Scientist: What is the target?

Colleague: An NAD(P)-dependent oxidoreductase of the SDR family from Thomasclavelia spiroformis, possibly just one domain of it. The site is a largely hydrophobic surface formed by strands, neighbouring helices and loops.

Scientist: The target sequence is MEKDVVVLIGAGSIGVACARRIATGKHLIIGDINLKAAKKVEEDLYNAGFETSSIQVDLASRESILNVVKEALKYGNIKNVINAAGVSPSQAPIKKY

And the starting 91-residue minibinder is MLTAQERYIAILKKHGATVDYPPPFIAPEGMSPEERKRFIERIYANLVDFLLEAEKQGLKPVIYVAIDPTKPEDEQREKYLRQVDELLAKQ

The predicted pose of the binder on its target:
């Protein structure tokens, strides 16, 4: 285990922009339910000089999300997570306890 | 008793995220209200399990992005990039 790992869940433009700031010198795992979308982002970032890999992530499948942990362990330890999955406008604001 | 959503949000906040809205997961079409609730709850529970596993590896910080498609993308992008810069400065 040799590197810090950044996990991006959700390969949308804002999540990717955050990842570009965090992932310098680290390994970036790009996760999305649409593997083609994740691979396109992986290719773009590889061409920009980042170290990346991609993985399909189905958040409704516990096995799928734990496979992200397995993928990360190939490179090092997870130090940062960018949770960028989903879209918010149809949900109520978070209620307080 | 915290729901899975509340647990997920708590872990996000523990690791430095600003959470203004719940994660905006959309269940597949054709589900009853009860099926949608269980589907969404399962997603939150899975994310909790993932973040707990990442905590064992020294997780910090976490960035939470909830995109509102009814608002300008440029403003939201700048907000989240500023949050990233602030969190990195604290490391």
């Amino acid at each position: 285990m040799e590197k810090d790992v950044v996990v991006l869940i959700g390969a949308g433009s804002i999540g990717v922009a955050c990842a570009r700031r965090i992932a310098t010198g680290k390994h970036l795992i790009i996760g999305d339910i649409n593997l083609k979308a994740a691979k396109k982002v992986e290719e773009d970032l590889y061409n920009a000089g980042f170290e990346t890999s991609s993985i399909q992530v189905d958040l409704a499948s516990r096995e799928s999300i734990l496979n992200v942990v397995k993928e990360a362990l190939k490179y090092g330890n997870i130090k940062n997570v960018i949770n960028a999955a989903g879209v918010s406008p149809s949900q109520a604001p978070i209620k307080k306890y | 008793m915290l729901t899975a959503q509340e647990r997920y949000i708590a872990i996000l906040k523990k690791h430095g995220a600003t959470v203004d809205y719940p994660p905006p997961f959309i269940a597949p079409e054709g589900m009853s209200p009860e099926e949608r609730k269980r589907f969404i709850e399962r997603i939150y529970a899975n994310l909790v399990d993932f973040l707990l596993e990442a905590e064992k590896q020294g997780l910090k910080p976490v960035i939470y992005v909830a995109i509102d498609p009814t608002k300008p993308e440029d403003e939201q992008r700048e907000k989240y990039l500023r949050q990233v810069d602030e969190l990195l400065a604290k490391q």

How do they meet?

Colleague: The binder's first strand pairs with the target's strand around Val81, flanked by the binder's second and third helices. Every structure and outcome here is a model's prediction, with no binding measurements behind it.

Scientist: Each variant builds on the incumbent, the best design so far. What about the binder swaps Lys13Glu, Phe39Tyr and Gln76Ser?

Colleague: Lys13 has no steady contact, Phe39 rests on target Ala60, and Gln76 grazes target Ile14. Predicted binding is about the same, so the starting design stays. The contacts also persist, with tyrosine apparently serving like phenylalanine.

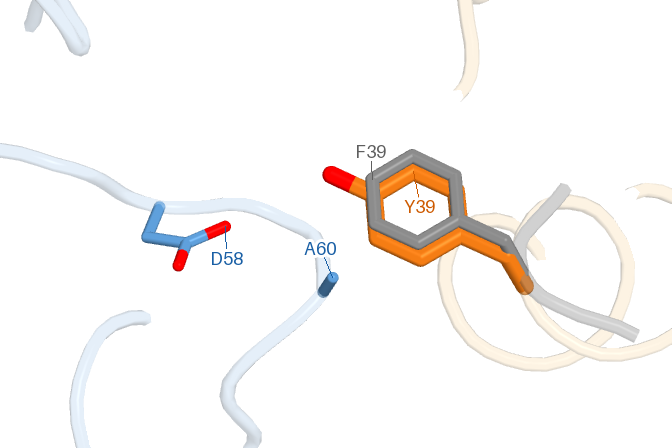
Phe39Tyr near target Asp58 and Ala60, with the old side chain gray, the new one orange and target residues blue. Each close-up shows one of several predicted models, with close polar atoms joined by dashes; a bond that most other predictions lack is treated as absent in the text.

Scientist: And Leu81Ile, in the third helix?

Colleague: Leu81 lies against target Ala17, Cys18 and Arg21. The variant comes out level in the prediction and is not kept. Isoleucine loses Cys18 but holds the others, which seems sufficient.

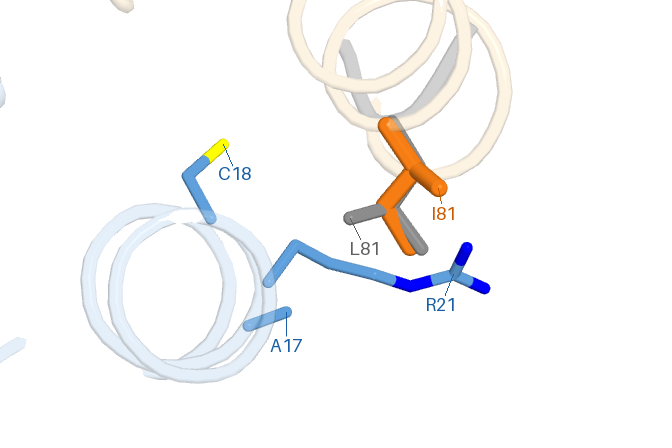
Leu81Ile with target Ala17, Cys18 and Arg21.

Scientist: What does Asp20Ala do?

Colleague: This loop aspartate has no lasting target contact. Predicted binding hardly moves, and the incumbent stands. Alanine's backbone hydrogen-bonds to that of target Ile94, without evident benefit.

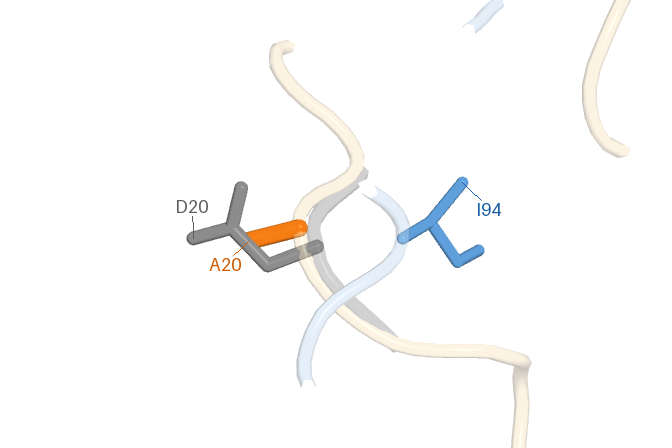
Asp20Ala beside target Ile94.

Scientist: How does Leu88Thr fare?

Colleague: Leu88, late in the third helix, only brushes target Arg21. The variant is predicted to bind better and becomes the incumbent. Threonine packs against target Ile22, while binder Val84 gains target Arg21. The shorter side chain may let the helix settle closer.

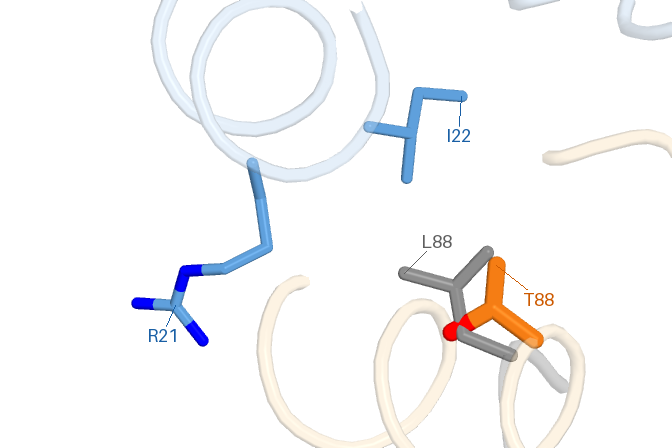
Leu88Thr with target Arg21 and Ile22.

Scientist: What about Tyr80Ile?

Colleague: Tyr80, in the same helix, leans on target Ile14. Predicted binding is weaker, so the swap is dropped. Isoleucine still reaches Ile14, but the binder shifts and its Val62 and Val65 lose packing. The broad ring may help position the helix and strand.

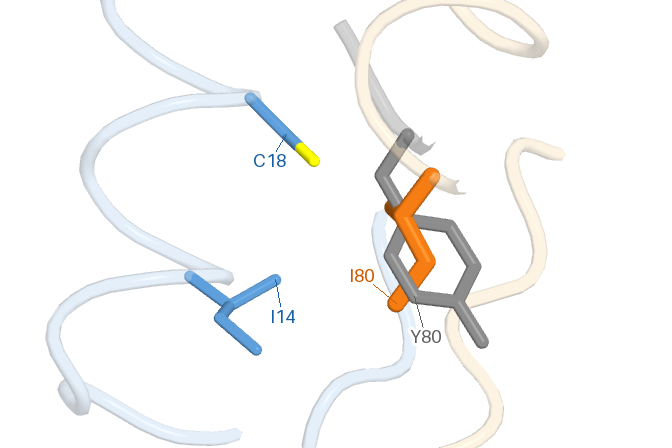
Tyr80Ile near target Ile14 and Cys18.

Scientist: And Pro23Glu, Leu47Glu and Tyr80Leu together?

Colleague: Pro23 touches target Gly86, Leu47 target Leu59, and Tyr80 target Ile14. This variant comes out behind in the prediction and is discarded. Glu23 loses contact, Leu80 only skims Ile14, and Glu47 keeps its packing while hydrogen-bonding to target Asn83. Losing the ring again, or placing charge among hydrophobic residues, could be responsible.

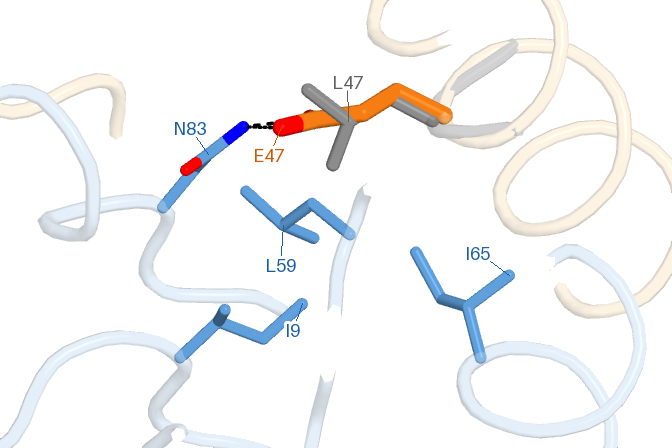
Leu47Glu with target Ile9, Leu59, Ile65 and Asn83.

Scientist: What happens with Val84Pro?

Colleague: Val84 nestles against target Cys18, Arg21 and Ile22. The variant is predicted to bind far worse, leaving the incumbent in place. Proline scarcely reaches Arg21, the binder moves, and binder Asp85 loses its salt bridge to that arginine. Lacking a backbone NH, proline probably distorts the third helix.

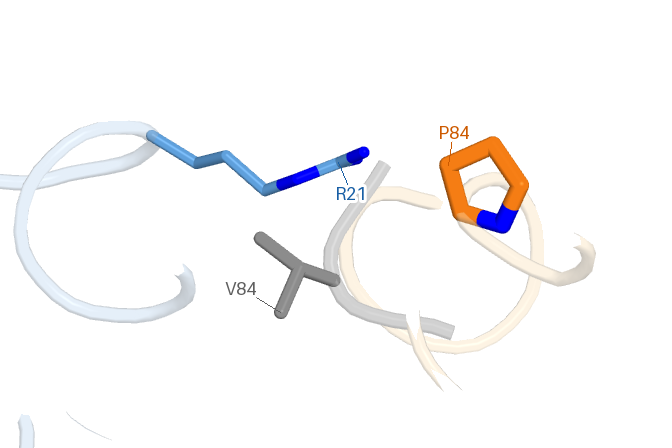
Val84Pro near target Arg21, with the old binder laid onto the new pose.

Scientist: And Pro61Gly?

Colleague: Pro61, in the binder's first strand, lightly touches target Lys79, Asn80 and Val81. Predicted binding is stronger, making this the incumbent. Glycine forms backbone hydrogen bonds with all of them. It supplies the NH that proline lacks, which likely improves the strand pairing.

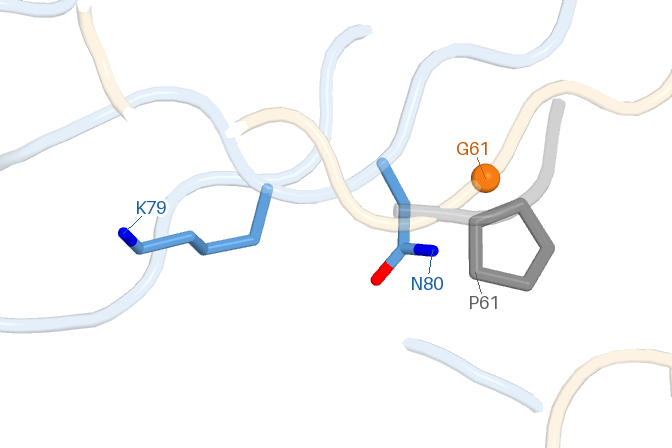
Pro61Gly beside target Lys79 and Asn80.

Scientist: What about Tyr21Trp?

Colleague: Tyr21 sits in a loop against target Pro89. The prediction is essentially unchanged, and tyrosine stays. Tryptophan finds no steady partner, suggesting that the Pro89 contact contributes little.

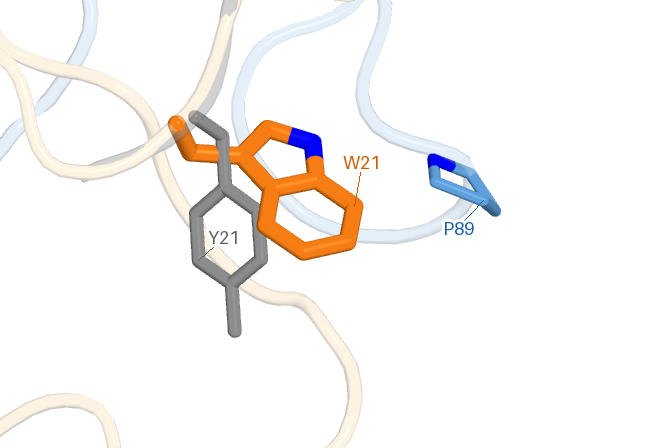
Tyr21Trp near target Pro89.

Scientist: And Gln91Glu, at the binder's tail?

Colleague: Gln91 just grazes target Asn80. The variant is predicted to bind about as well and is not adopted. Glutamate forms salt bridges with target Lys26 and Lys79 and a hydrogen bond with Asn80. Binder Gln57, Lys60 and Gly61 lose polar contacts, perhaps cancelling the gain.

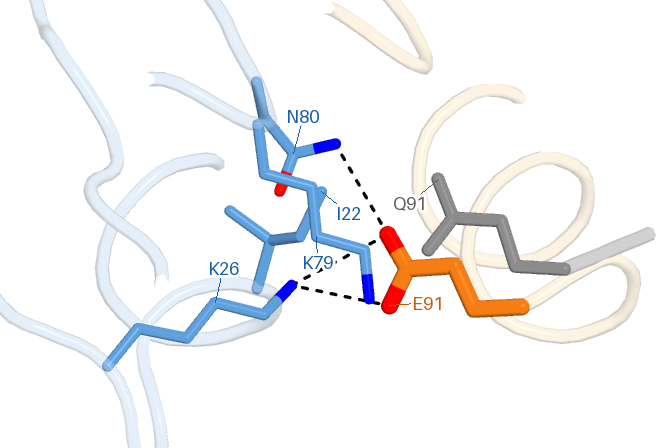
Gln91Glu with target Ile22, Lys26, Lys79 and Asn80.

Scientist: How about Gln57Ile, in the second helix?

Colleague: Gln57 packs against target Asn77 and Ile78 and hydrogen-bonds with Ile78 and Lys79. Predicted binding is similar, so the incumbent holds. Isoleucine rests on target Leu73 and Ile78 and bonds to the latter through its backbone, plausibly an even trade.

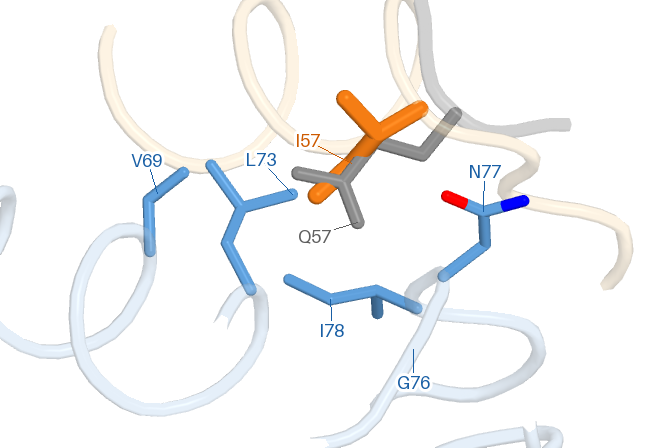
Gln57Ile among target Val69, Leu73, Asn77 and Ile78.

Scientist: What do Pro24Trp, Phe50Val and Leu51Gln do?

Colleague: Pro24 touches target Val87, and Leu51 target Val81. Phe50 fills a pocket of target Val7, Ile9, Ile65, Val68, Val69, Ile78 and Val81. The variant is predicted to bind worse and is set aside. Val50 reaches only Ile9, Ile65 and Val81, Gln51 hydrogen-bonds to target Asn83, and Trp24 adds a backbone bond to Val87. Reduced hydrophobic packing may matter, but no swap is isolated.

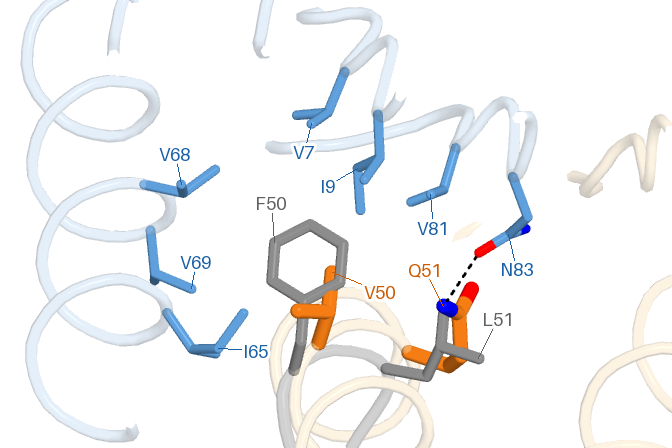
Phe50Val and Leu51Gln near target Ile9, Ile65, Val81 and Asn83.

Scientist: And Tyr64Asn, Arg77Ala and Gln91Glu?

Colleague: Tyr64 brushes target Asn83, Arg77 lies on target Ile14 and Ala17, and Gln91 grazes target Asn80. The trio comes out ahead in the prediction and becomes the incumbent. Asn64 hydrogen-bonds to Asn83, Ala77 keeps Ile14, and Glu91 pairs with target Lys26. Gln91Glu alone was neutral, so the gain probably needs at least one of the others.

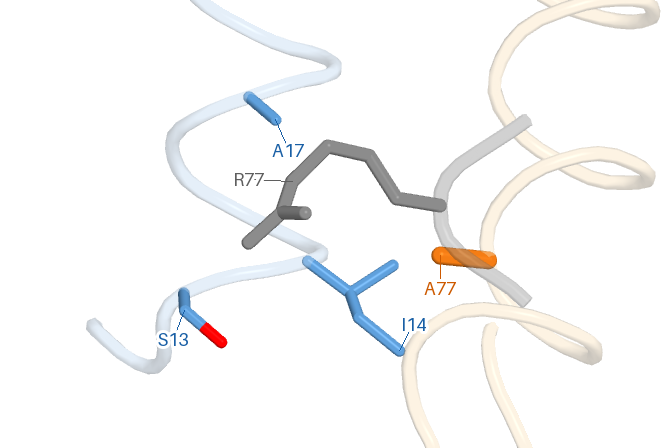
Arg77Ala with target Ser13, Ile14 and Ala17.

Scientist: What does Tyr21Trp do on this background?

Colleague: Here Tyr21 has no steady target contact. Predicted binding stays much the same, as does the incumbent. Tryptophan makes no lasting contact either, so the position seems peripheral.

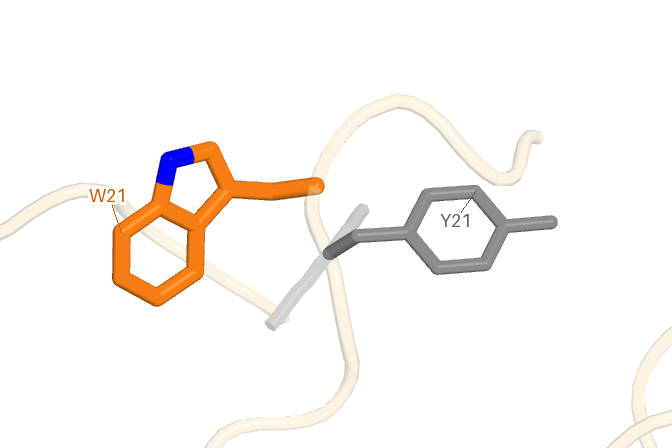
Tyr21Trp, with no target residue close enough to draw.

Scientist: And Tyr21Trp with Ile26Leu and Glu73Leu?

Colleague: Neither Tyr21 nor Ile26 engages the target steadily, while Glu73 hydrogen-bonds to target Ser13 and touches Ile14. The prediction is a tie, and nothing carries forward. Trp21 remains unengaged, Leu26 meets the target's Gln91, and Leu73 keeps only Ile14. The Ser13 bond looks dispensable in this combination.

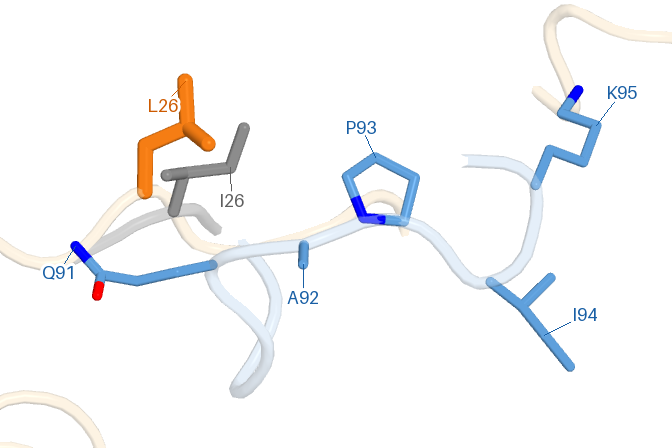
Ile26Leu near target Gln91, Pro93 and Ile94.

Scientist: What about Leu59Ala, Glu73Asp and Glu91Lys?

Colleague: Binder Leu59 covers target Asn80 and Val81, Glu73 meets target Ser13 and Ile14, and Glu91 pairs with target Lys26. Predicted binding is much weaker, so the incumbent remains. Ala59 contacts target Ile78 and Lys79 instead, Asp73 loses Ser13, and Lys91 has no steady partner. Uncovering Val81 and bringing positive charge toward the target's lysines may both hurt.

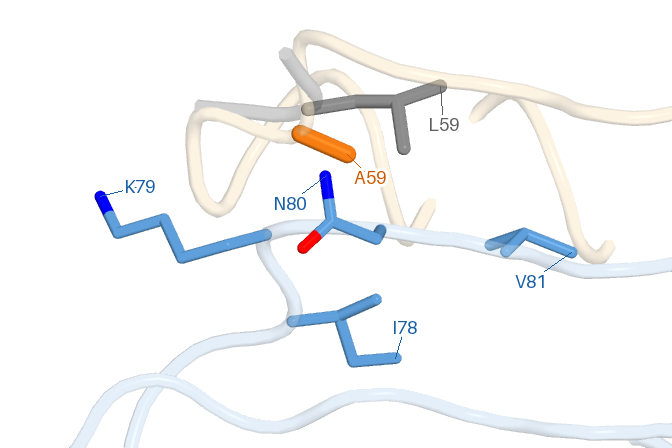
Leu59Ala beside target Ile78, Lys79, Asn80 and Val81.

Scientist: And Asp49Arg, Leu59Gly and Val62Asn?

Colleague: Asp49 forms a salt bridge with target Arg62, binder Leu59 covers target Asn80 and Val81, and Val62 skims Val81. The variant falls behind in the prediction and is dropped. Arg49 puts like charge beside Arg62. Gly59 bonds to target Ile78 and Asn62 to Asn80 and Val81, but binder Gly61 loses its strand pairing. Repulsion, lost packing or the rearranged strand could each contribute.

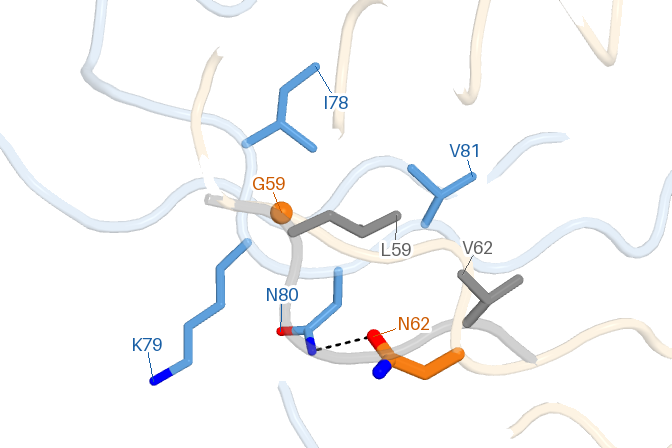
Leu59Gly and Val62Asn along target Ile78, Lys79, Asn80 and Val81.

Scientist: What happens with Phe50Glu?

Colleague: Phe50 occupies that hydrophobic pocket between the target's strands and helix. Predicted binding is about unchanged, and phenylalanine stays. Glutamate gives up the pocket and hydrogen-bonds to target Asn83. The contacts do not explain this tolerance, which cautions against blaming Phe50Val for the earlier decline.

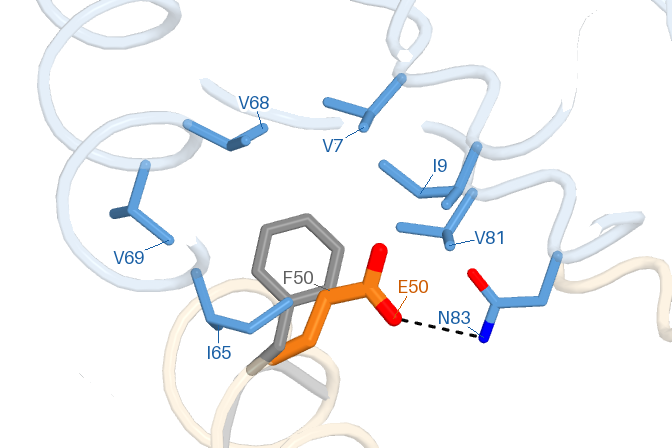
Phe50Glu with target Val7, Ile9, Ile65, Val68, Val69, Val81 and Asn83.

Scientist: And Gln57Phe, Asn64Tyr and Val65Asp?

Colleague: Gln57 contacts target Asn77, Ile78 and Lys79, and Asn64 hydrogen-bonds to target Asn83. Val65 packs against target Ile14 and Ala84 and pairs with the Asn83 backbone. This variant comes out far behind in the prediction and is not kept. Phe57 packs on target Val69 and Leu73, Tyr64 loses the hydrogen bond, and Asp65 retains valine's contacts. Burying that charge is a plausible cost, though the swaps cannot be separated.

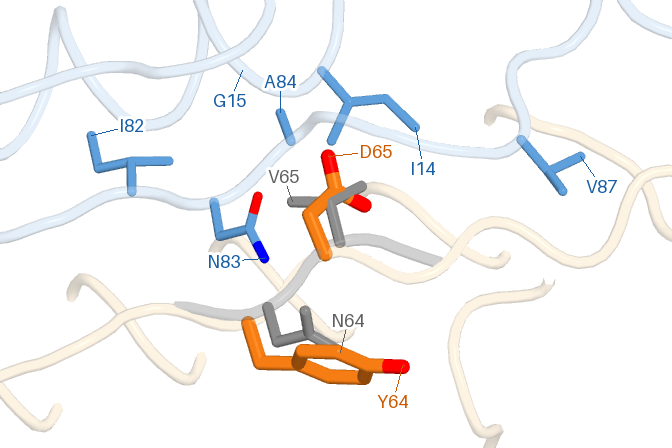
Val65Asp and Asn64Tyr near target Ile14, Asn83 and Ala84.

Scientist: Which design is best overall?

Colleague: The one carrying Pro61Gly, Tyr64Asn, Arg77Ala, Leu88Thr and Gln91Glu. It is predicted to bind far better than the start, with a confidently modelled interface. Its sequence is MLTAQERYIAILKKHGATVDYPPPFIAPEGMSPEERKRFIERIYANLVDFLLEAEKQGLKGVINVAIDPTKPEDEQAEKYLRQVDELTAKE

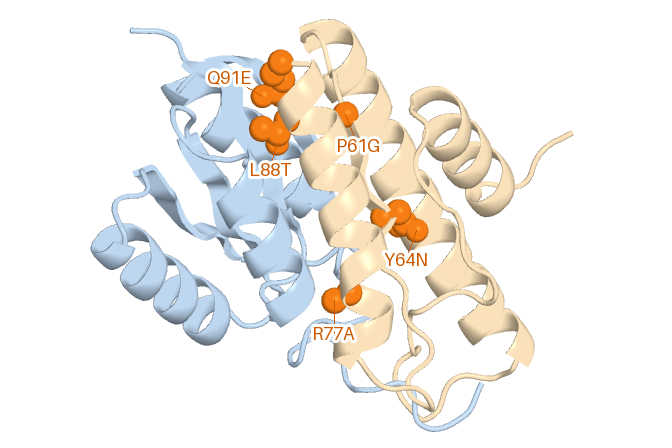
The final complex, with the target pale blue, the binder pale orange and the changed side chains as orange spheres.

Scientist: So what does this target want from a binder?

Colleague: The predictions favor a strand whose backbone pairs with target Lys79, Val81 and Asn83, with glycine preferred to proline at binder position 61. They also favor an unbroken third helix along target Ile14, Cys18, Arg21 and Ile22. In that helix, keep the aromatic Tyr80, leucine or isoleucine at 81, Val84 and a compact Thr88.

Evidence from combined swaps is less certain. It favors hydrophobic side chains at binder positions 47, 51, 59 and 65, and Asn64 together with Ala77. Acidic binder residues suit the target's basic rim: Asp49 faces Arg62, Asp85 faces Arg21, and Glu91 faces Lys26. Binder Phe50 packs extensively, yet appears replaceable.

Avoid proline at binder position 84 and an aliphatic replacement for Tyr80, and be wary of shrinking binder Leu59, burying charge at 65, or putting positive charge at 49 or 91.